Client: The target is AbiGI, an abortive infection protein from Bacillota, or possibly one domain of it: MLDMILARKLVIHMKSIEQLVDPSGVILTRDAEESGISKYALYAFLEKNSFEKVGQGIYVSPTAWADELYILSLRCPKGVISHDEALYHYGLIDREPLQRTITVYTGYSTSRLTRGGIKVFTVKKELLGLGKIVVSTSFGHNIPMYDMDRTICDLIRNRSRFEIQDYQMALQSYIRNKNKDLNKLMGYAKAFHVDAKVREYMEVML

My starting design is this minibinder: NPEPPSEAYLEMAEKLDKLVKEAEKSGNPKAIRRAKTAREAYLLLQFQSDLPQSVLNAKMDSLIEDIREEIKQ

This is the structural model for those sequences.
Amino acid sequence: MLDMILARKLVIHMKSIEQLVDPSGVILTRDAEESGISKYALYAFLEKNSFEKVGQGIYVSPTAWADELYILSLRCPKGVISHDEALYHYGLIDREPLQRTITVYTGYSTSRLTRGGIKVFTVKKELLGLGKIVVSTSFGHNIPMYDMDRTICDLIRNRSRFEIQDYQMALQSYIRNKNKDLNKLMGYAKAFHVDAKVREYMEVML
Amino acid sequence: NPEPPSEAYLEMAEKLDKLVKEAEKSGNPKAIRRAKTAREAYLLLQFQSDLPQSVLNAKMDSLIEDIREEIKQ
């Protein structure tokens, strides 16, 4: 009788844990804890279903299409998805980036990110939040990303970090984009002390 | 296949090449930056400006003259 009661409780906990797995196959240990699920029941579920640990408290189903940008944002909560990823998100380039791309503050320890194949940019800490918004991934998760106009400022600031085809396409696409905000662009450019160059670009391209 | 560049486009690209050389000879760092940026931006447009070629080139001629004034400073 006691063994059947324990087995039934474990089955009930496993059904509750399944409901915490999001549509992209991600489960967070903090969500299980907040739902009152024991560590024992959680780890039994993770082991039984062969979930892969992809960061502290972050597990992904082996059969799911992982939302890599969401996972990156969870692993690096102080970072902002940027540059190549943001360009692709806004439709300013037509090729999916080979590397996921994030911006962190100067002095952030980046070795784990770069060993994991992440393209990393740095800015002064006081500029990290400038132009940061929340966007939805293709899986419906919310992630921090720079707005389109900050992304173009970053593109121009970092010309040498981009292939010429992507750089050209991004600038041409931006000029034709009805949602561009040139006042925002110039404000960001001023904050990075590149407003002269950005203005000179716009004098020709507009 | 995209269309080849127009003669007017190529002629303006040559004008901008000459402007960069003029700015470099002057040693004026602001003029050098402006000339190189103008040339780079013009080449990046590559037949995809919404402006007619004659309007774009008139704008570029005005910009070239402005940069030449900068060279004299």

Where does it sit?

Consultant: Its second helix, the following loop and its third helix cover a mostly helical site. The target offers nonpolar surface at Tyr201, Val204 and Met205, and charges at Arg159, Arg176 and Glu200. Every structure and binding effect here is a model's prediction, with no assay behind it.

Client: What does binder Met60 to Trp do?

Consultant: It is predicted to impair binding severely. Met60, on the third helix, rests against target Val204, and the variant has no reliable pose. The rigid indole is probably too bulky.

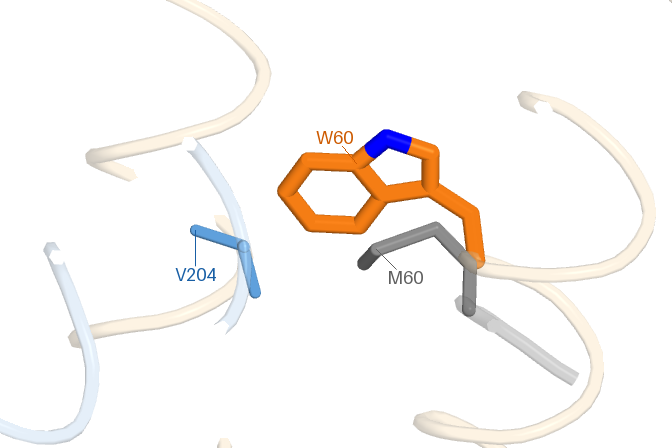
Met60 to Trp beside target Val204, with the old side chain gray, the new one orange and the target blue. Throughout, dashed lines are the polar contacts of just the one model drawn; some don't hold up in repeat predictions, and the text doesn't count them.

Client: And Glu40 to Asp, on the second helix?

Consultant: That is expected to hurt badly. Glu40 forms a salt bridge with target Arg159 and hydrogen-bonds to Tyr201. Asp gives no dependable pose, perhaps because the same charge on a shorter chain cannot reach them.

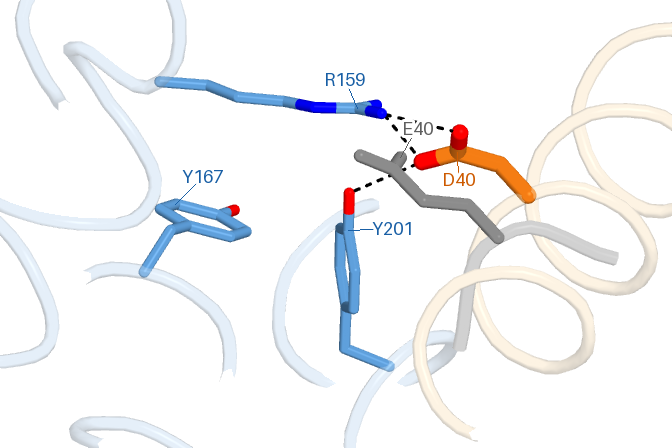
Glu40 to Asp, with target Arg159, Tyr167 and Tyr201.

Client: What about Gln48 to Tyr, in the loop?

Consultant: Affinity is expected to drop. Gln48 lies against target Gln172 and Arg176, its backbone hydrogen-bonding to the arginine. With Tyr the placement is uncertain, leaving the cause unclear.

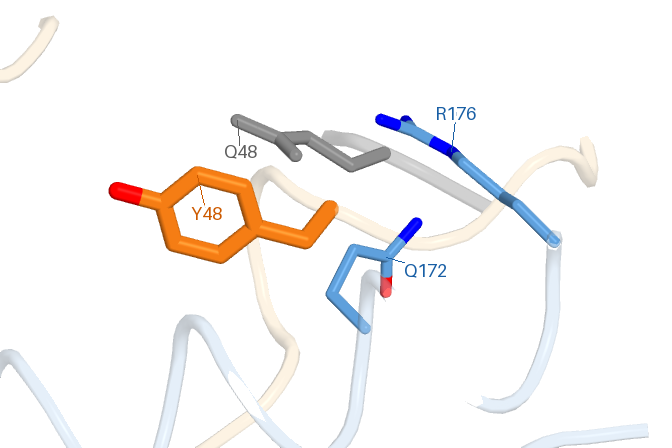
Gln48 to Tyr, with target Gln172 and Arg176.

Client: How does Leu51 to Met fare?

Consultant: It is predicted to improve binding, and becomes the parent sequence. In the loop, Leu51 only grazes target Leu206, while Met also brushes Val204 and Met205. Binder Glu40 now nestles against Tyr201 too. The flexible methionine may let the interface settle.

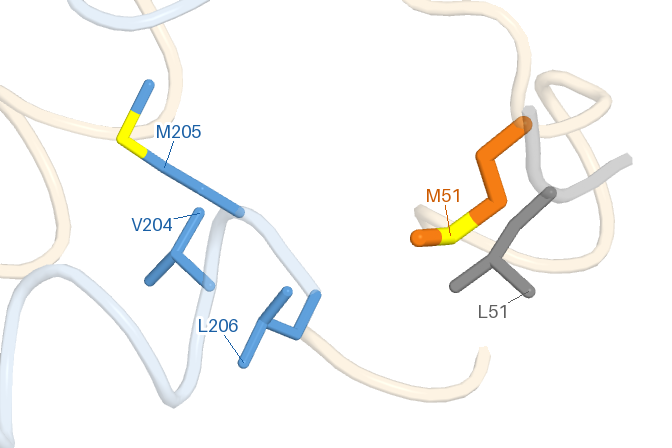
Leu51 to Met, with target Val204, Met205 and Leu206.

Client: Suppose Glu40 to Asp comes with Leu45 to Phe?

Consultant: The pair is expected to reduce affinity sharply. Leu45, on the second helix, covers target Val204 and Met205, but this variant finds no convincing pose. Asp40 was already damaging alone, so Phe45 cannot be judged.

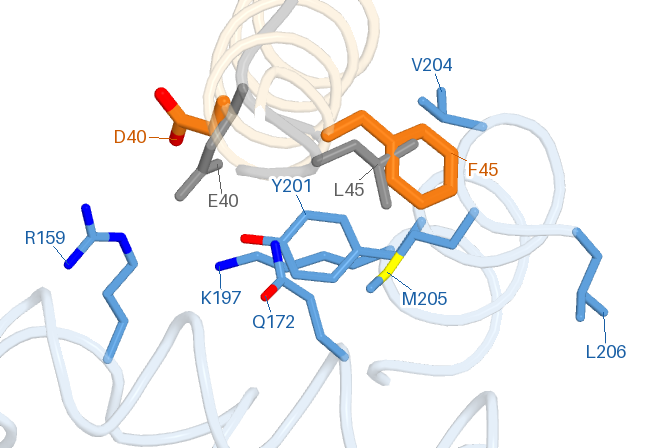
Leu45 to Phe and Glu40 to Asp, with target residues including Arg159, Tyr201, Val204 and Met205.

Client: What happens with Ser49 to Asp?

Consultant: This loop substitution is expected to help, and is carried forward. Either residue only skims target Arg176. However, the backbone of binder Gln46 gains hydrogen bonds to target Gln168 and Gln172, while binder Gln48 loosens from Gln172. Asp may favor a different loop shape.

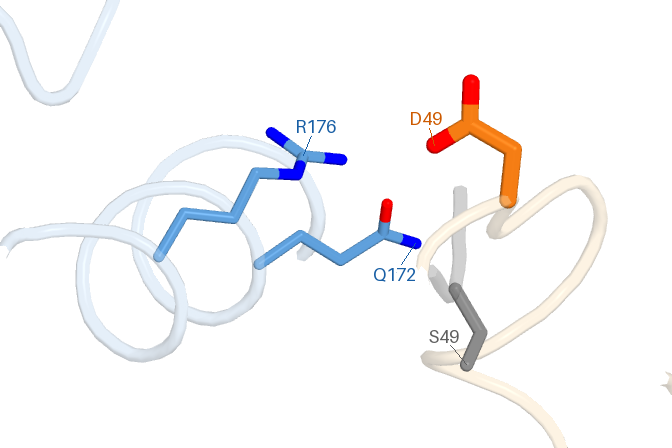
Ser49 to Asp, with target Gln172 and Arg176.

Client: And Leu44 to Gln?

Consultant: Binding is predicted to suffer greatly. From the second helix, Leu44 sits against target Tyr167, Gln168 and Tyr201, its backbone hydrogen-bonding to Gln168 and Gln172. Gln yields no trustworthy pose, plausibly because burying a polar amide is costly.

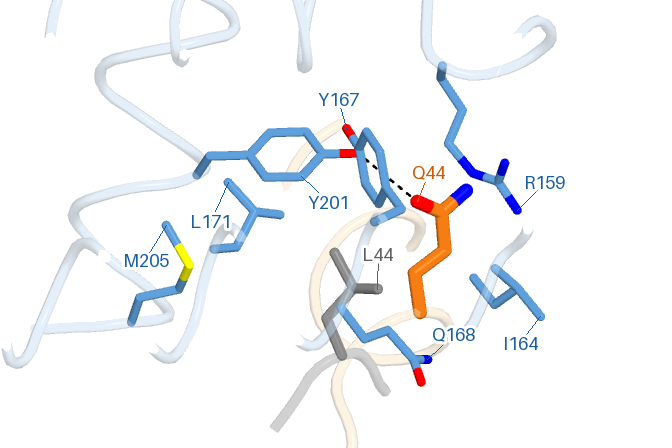
Leu44 to Gln, with target residues including Tyr167, Gln168 and Tyr201.

Client: What about Ala41 to Val, on that helix?

Consultant: A large loss of affinity is expected. Ala41 touches target Val204, and Val also reaches Tyr201 and Met205. But binder Glu40 and Leu44 stop packing against Tyr201, and the Gln46 bond to target Gln168 disappears. The branched side chain seems to wedge its neighbors away.

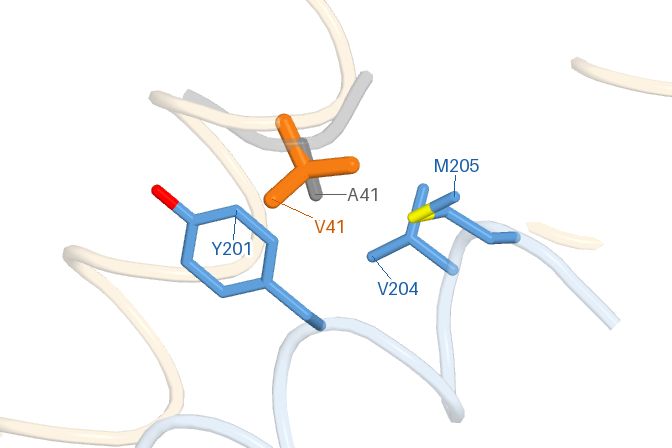
Ala41 to Val, with target Tyr201, Val204 and Met205.

Client: How about Asp50 to Ala with Lys59 to Gln?

Consultant: Together they are predicted to impair binding heavily. The loop's Asp50 forms a salt bridge with target Arg176. Lys59, on the third helix, leans on target Val204 and hydrogen-bonds to the backbone of Val204 and Leu206. No reliable pose remains, and either substitution could be responsible.

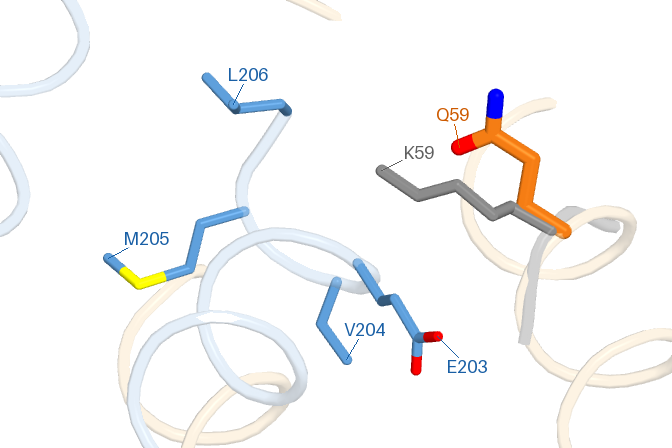
Lys59 to Gln, with target Glu203, Val204, Met205 and Leu206.

Client: And Asp50 to Gln alone?

Consultant: Predicted binding is essentially unchanged, so the parent sequence keeps Asp. Gln gives up the salt bridge but still lies against target Arg176. The charge looks dispensable, which casts suspicion on the Lys59 substitution, though Ala50 might also have lost useful packing.

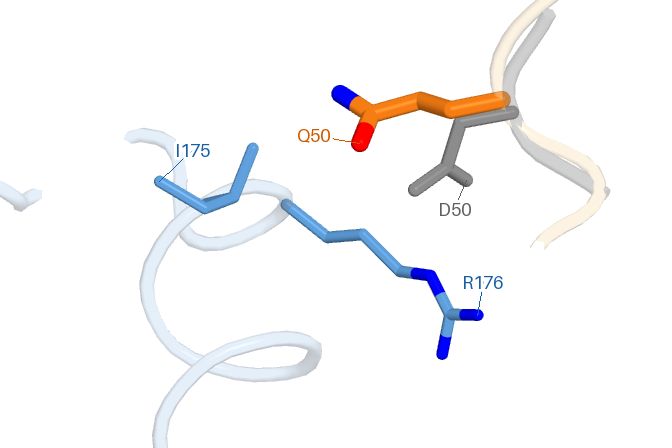
Asp50 to Gln, with target Ile175 and Arg176.

Client: What does Leu63 to Trp do?

Consultant: It is expected to hurt considerably. Leu63, on the third helix, makes only glancing contact with target Glu203 and Val204, yet Trp leaves the pose unresolved. It may crowd the interface or the binder's own helices.

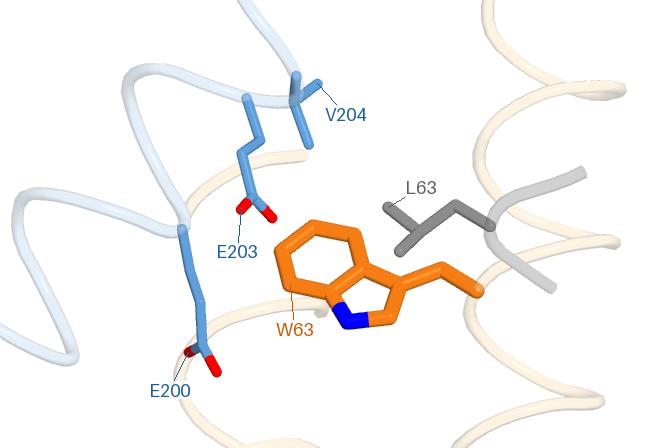
Leu63 to Trp, with target Glu200, Glu203 and Val204.

Client: What about Arg33 to Lys with Met60 to Ile?

Consultant: That variant is expected to reduce affinity markedly. On the second helix, Lys33 loses the arginine's salt bridge to target Glu200, which binder Arg34 takes up. Binder Thr37 and Ala41 gain packing on target Lys197 and Tyr201, respectively. Ile60 still meets target Val204, but binder Lys59 loses its hold there. The binder seems to shift, and neither substitution can be singled out.

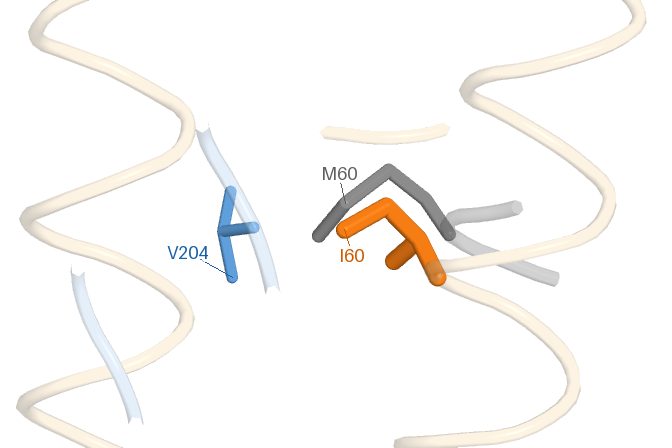
Met60 to Ile beside target Val204.

Client: And Thr37 to Arg?

Consultant: The prediction is that it impairs binding severely. Thr37, on the second helix, tucks against target Glu200 and Tyr201. Arg could in principle pair with the glutamate, but no credible pose emerges, suggesting too little room.

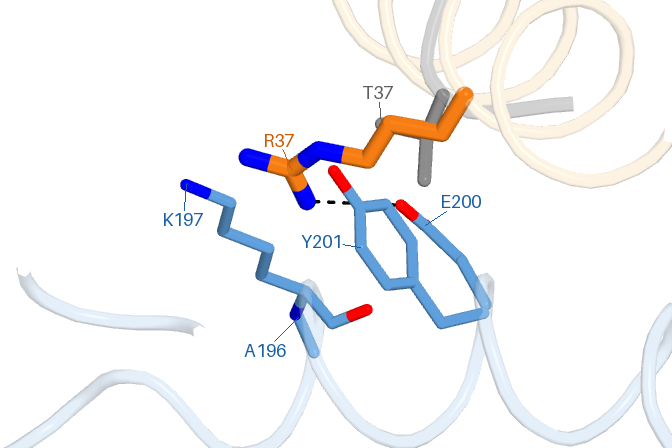
Thr37 to Arg, with target Ala196, Lys197, Glu200 and Tyr201.

Client: How does Asp49 to Ala fare?

Consultant: It is expected to hurt. The faint contact with target Arg176 goes, as do the backbone bonds from binder Gln46 to target Gln168 and Gln172. Those arrived with Asp49, supporting the idea that it organizes the loop.

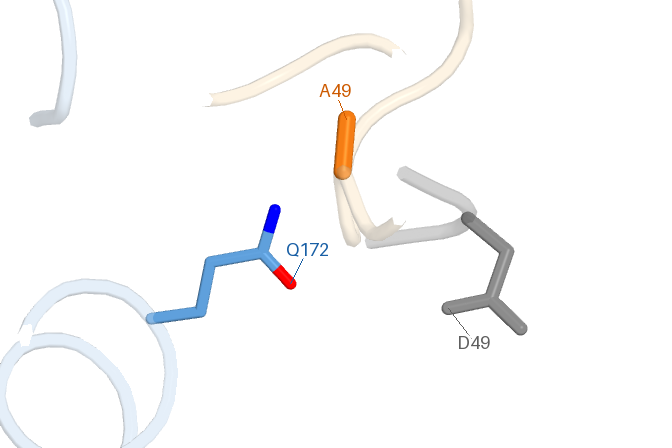
Asp49 to Ala near target Gln172, with the old binder laid onto the new pose.

Client: What about Glu40 to Thr?

Consultant: Expected affinity falls steeply, with no dependable pose. Short and neutral, Thr presumably cannot replace the glutamate's links to target Arg159 and Tyr201.

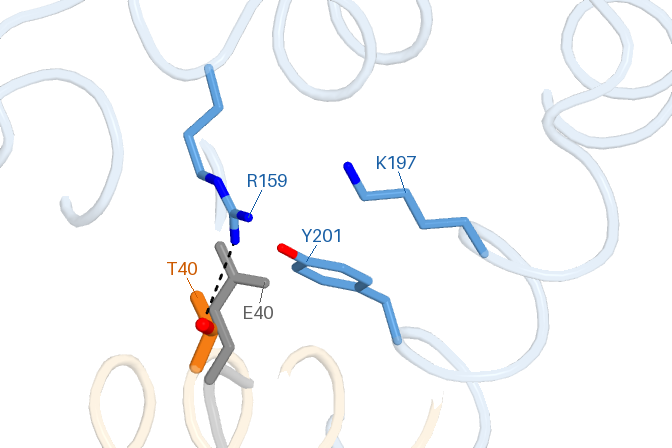
Glu40 to Thr, with target Arg159, Lys197 and Tyr201.

Client: And Glu40 to Phe?

Consultant: This too is predicted to impair binding greatly, and its placement is uncertain. A phenyl ring offers neither a charge for target Arg159 nor a comparable hydrogen bond for Tyr201. Alongside Asp and Thr, it suggests that both reach and charge matter.

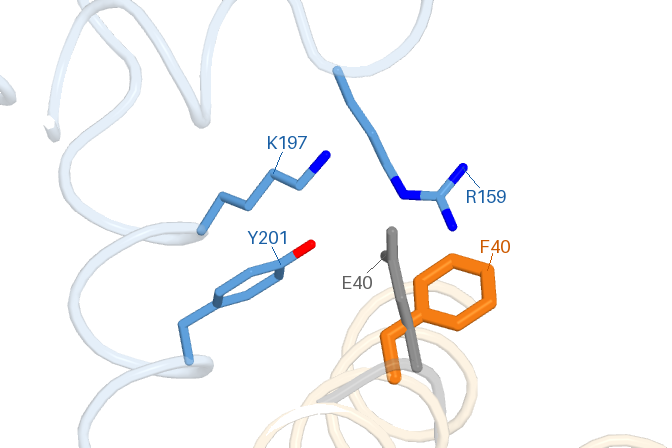
Glu40 to Phe, laid onto the earlier design's pose, with target Arg159, Lys197 and Tyr201.

Client: What of Phe47 to Gly with Gln48 to Phe?

Consultant: The pair is expected to enhance affinity, and is kept. Position 47 makes no lasting target contact either way. Gln48 by now only brushes target Gln172, whereas Phe lies across Gln172, Ile175 and Arg176. Binder Ala41 and Leu44 also gain packing on target Tyr201 and Met205, respectively. Glycine may let the loop seat the ring, but the credit cannot be divided. Tyr48 was unfavorable in a different loop sequence, so an aromatic ring alone is no guarantee.

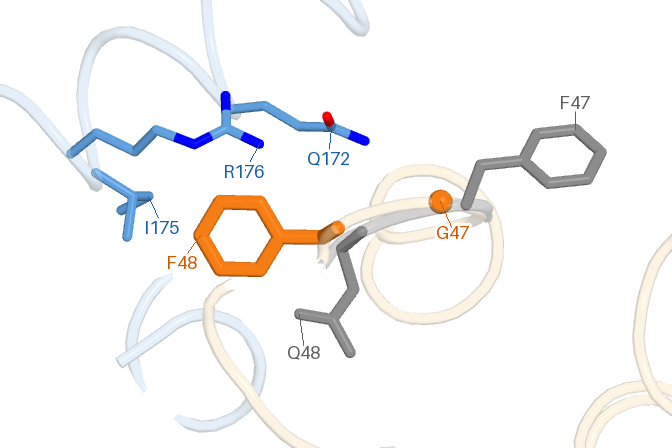
Gln48 to Phe and Phe47 to Gly, with target Gln172, Ile175 and Arg176.

Client: Which design comes out best?

Consultant: That variant, carrying Phe47 to Gly, Gln48 to Phe, Ser49 to Asp and Leu51 to Met. It is predicted to bind far better than the start, with a confidently modelled interface: NPEPPSEAYLEMAEKLDKLVKEAEKSGNPKAIRRAKTAREAYLLLQGFDDMPQSVLNAKMDSLIEDIREEIKQ

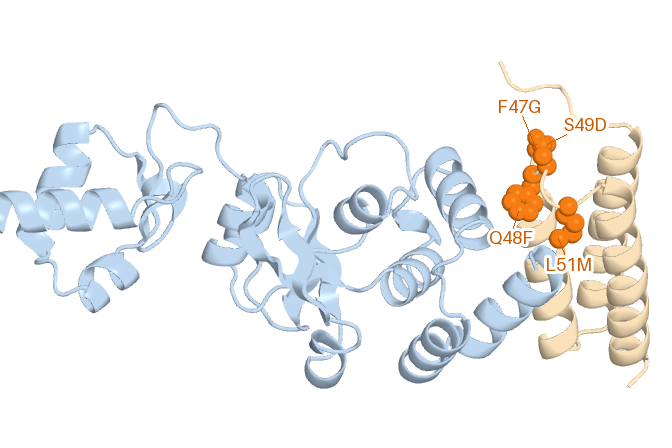
The final complex, with the target pale blue, the binder pale orange and side chains that differ from the start as orange spheres.

Client: So what does this target want from a binder?

Consultant: The predictions favor a closely fitted second helix: Glu40 reaching target Arg159 and Tyr201, compact Thr37 and Ala41, and nonpolar Leu44 against the target's tyrosines. Binder Leu45 and Met60 cover target Val204, while Arg33 pairs with target Glu200 and Lys59 bonds to the target's backbone. Keeping those is prudent, though Arg33, Leu45 and Lys59 were never changed alone.

In the binder's loop, the predictions favor Gly47 together with Phe48, Asp49 apparently positioning the Gln46 backbone, and Met51. Position 50 accepts Asp or Gln. They argue against enlarging positions 37 or 41, making 44 polar, shortening or neutralizing Glu40, and placing Trp at 60 or 63.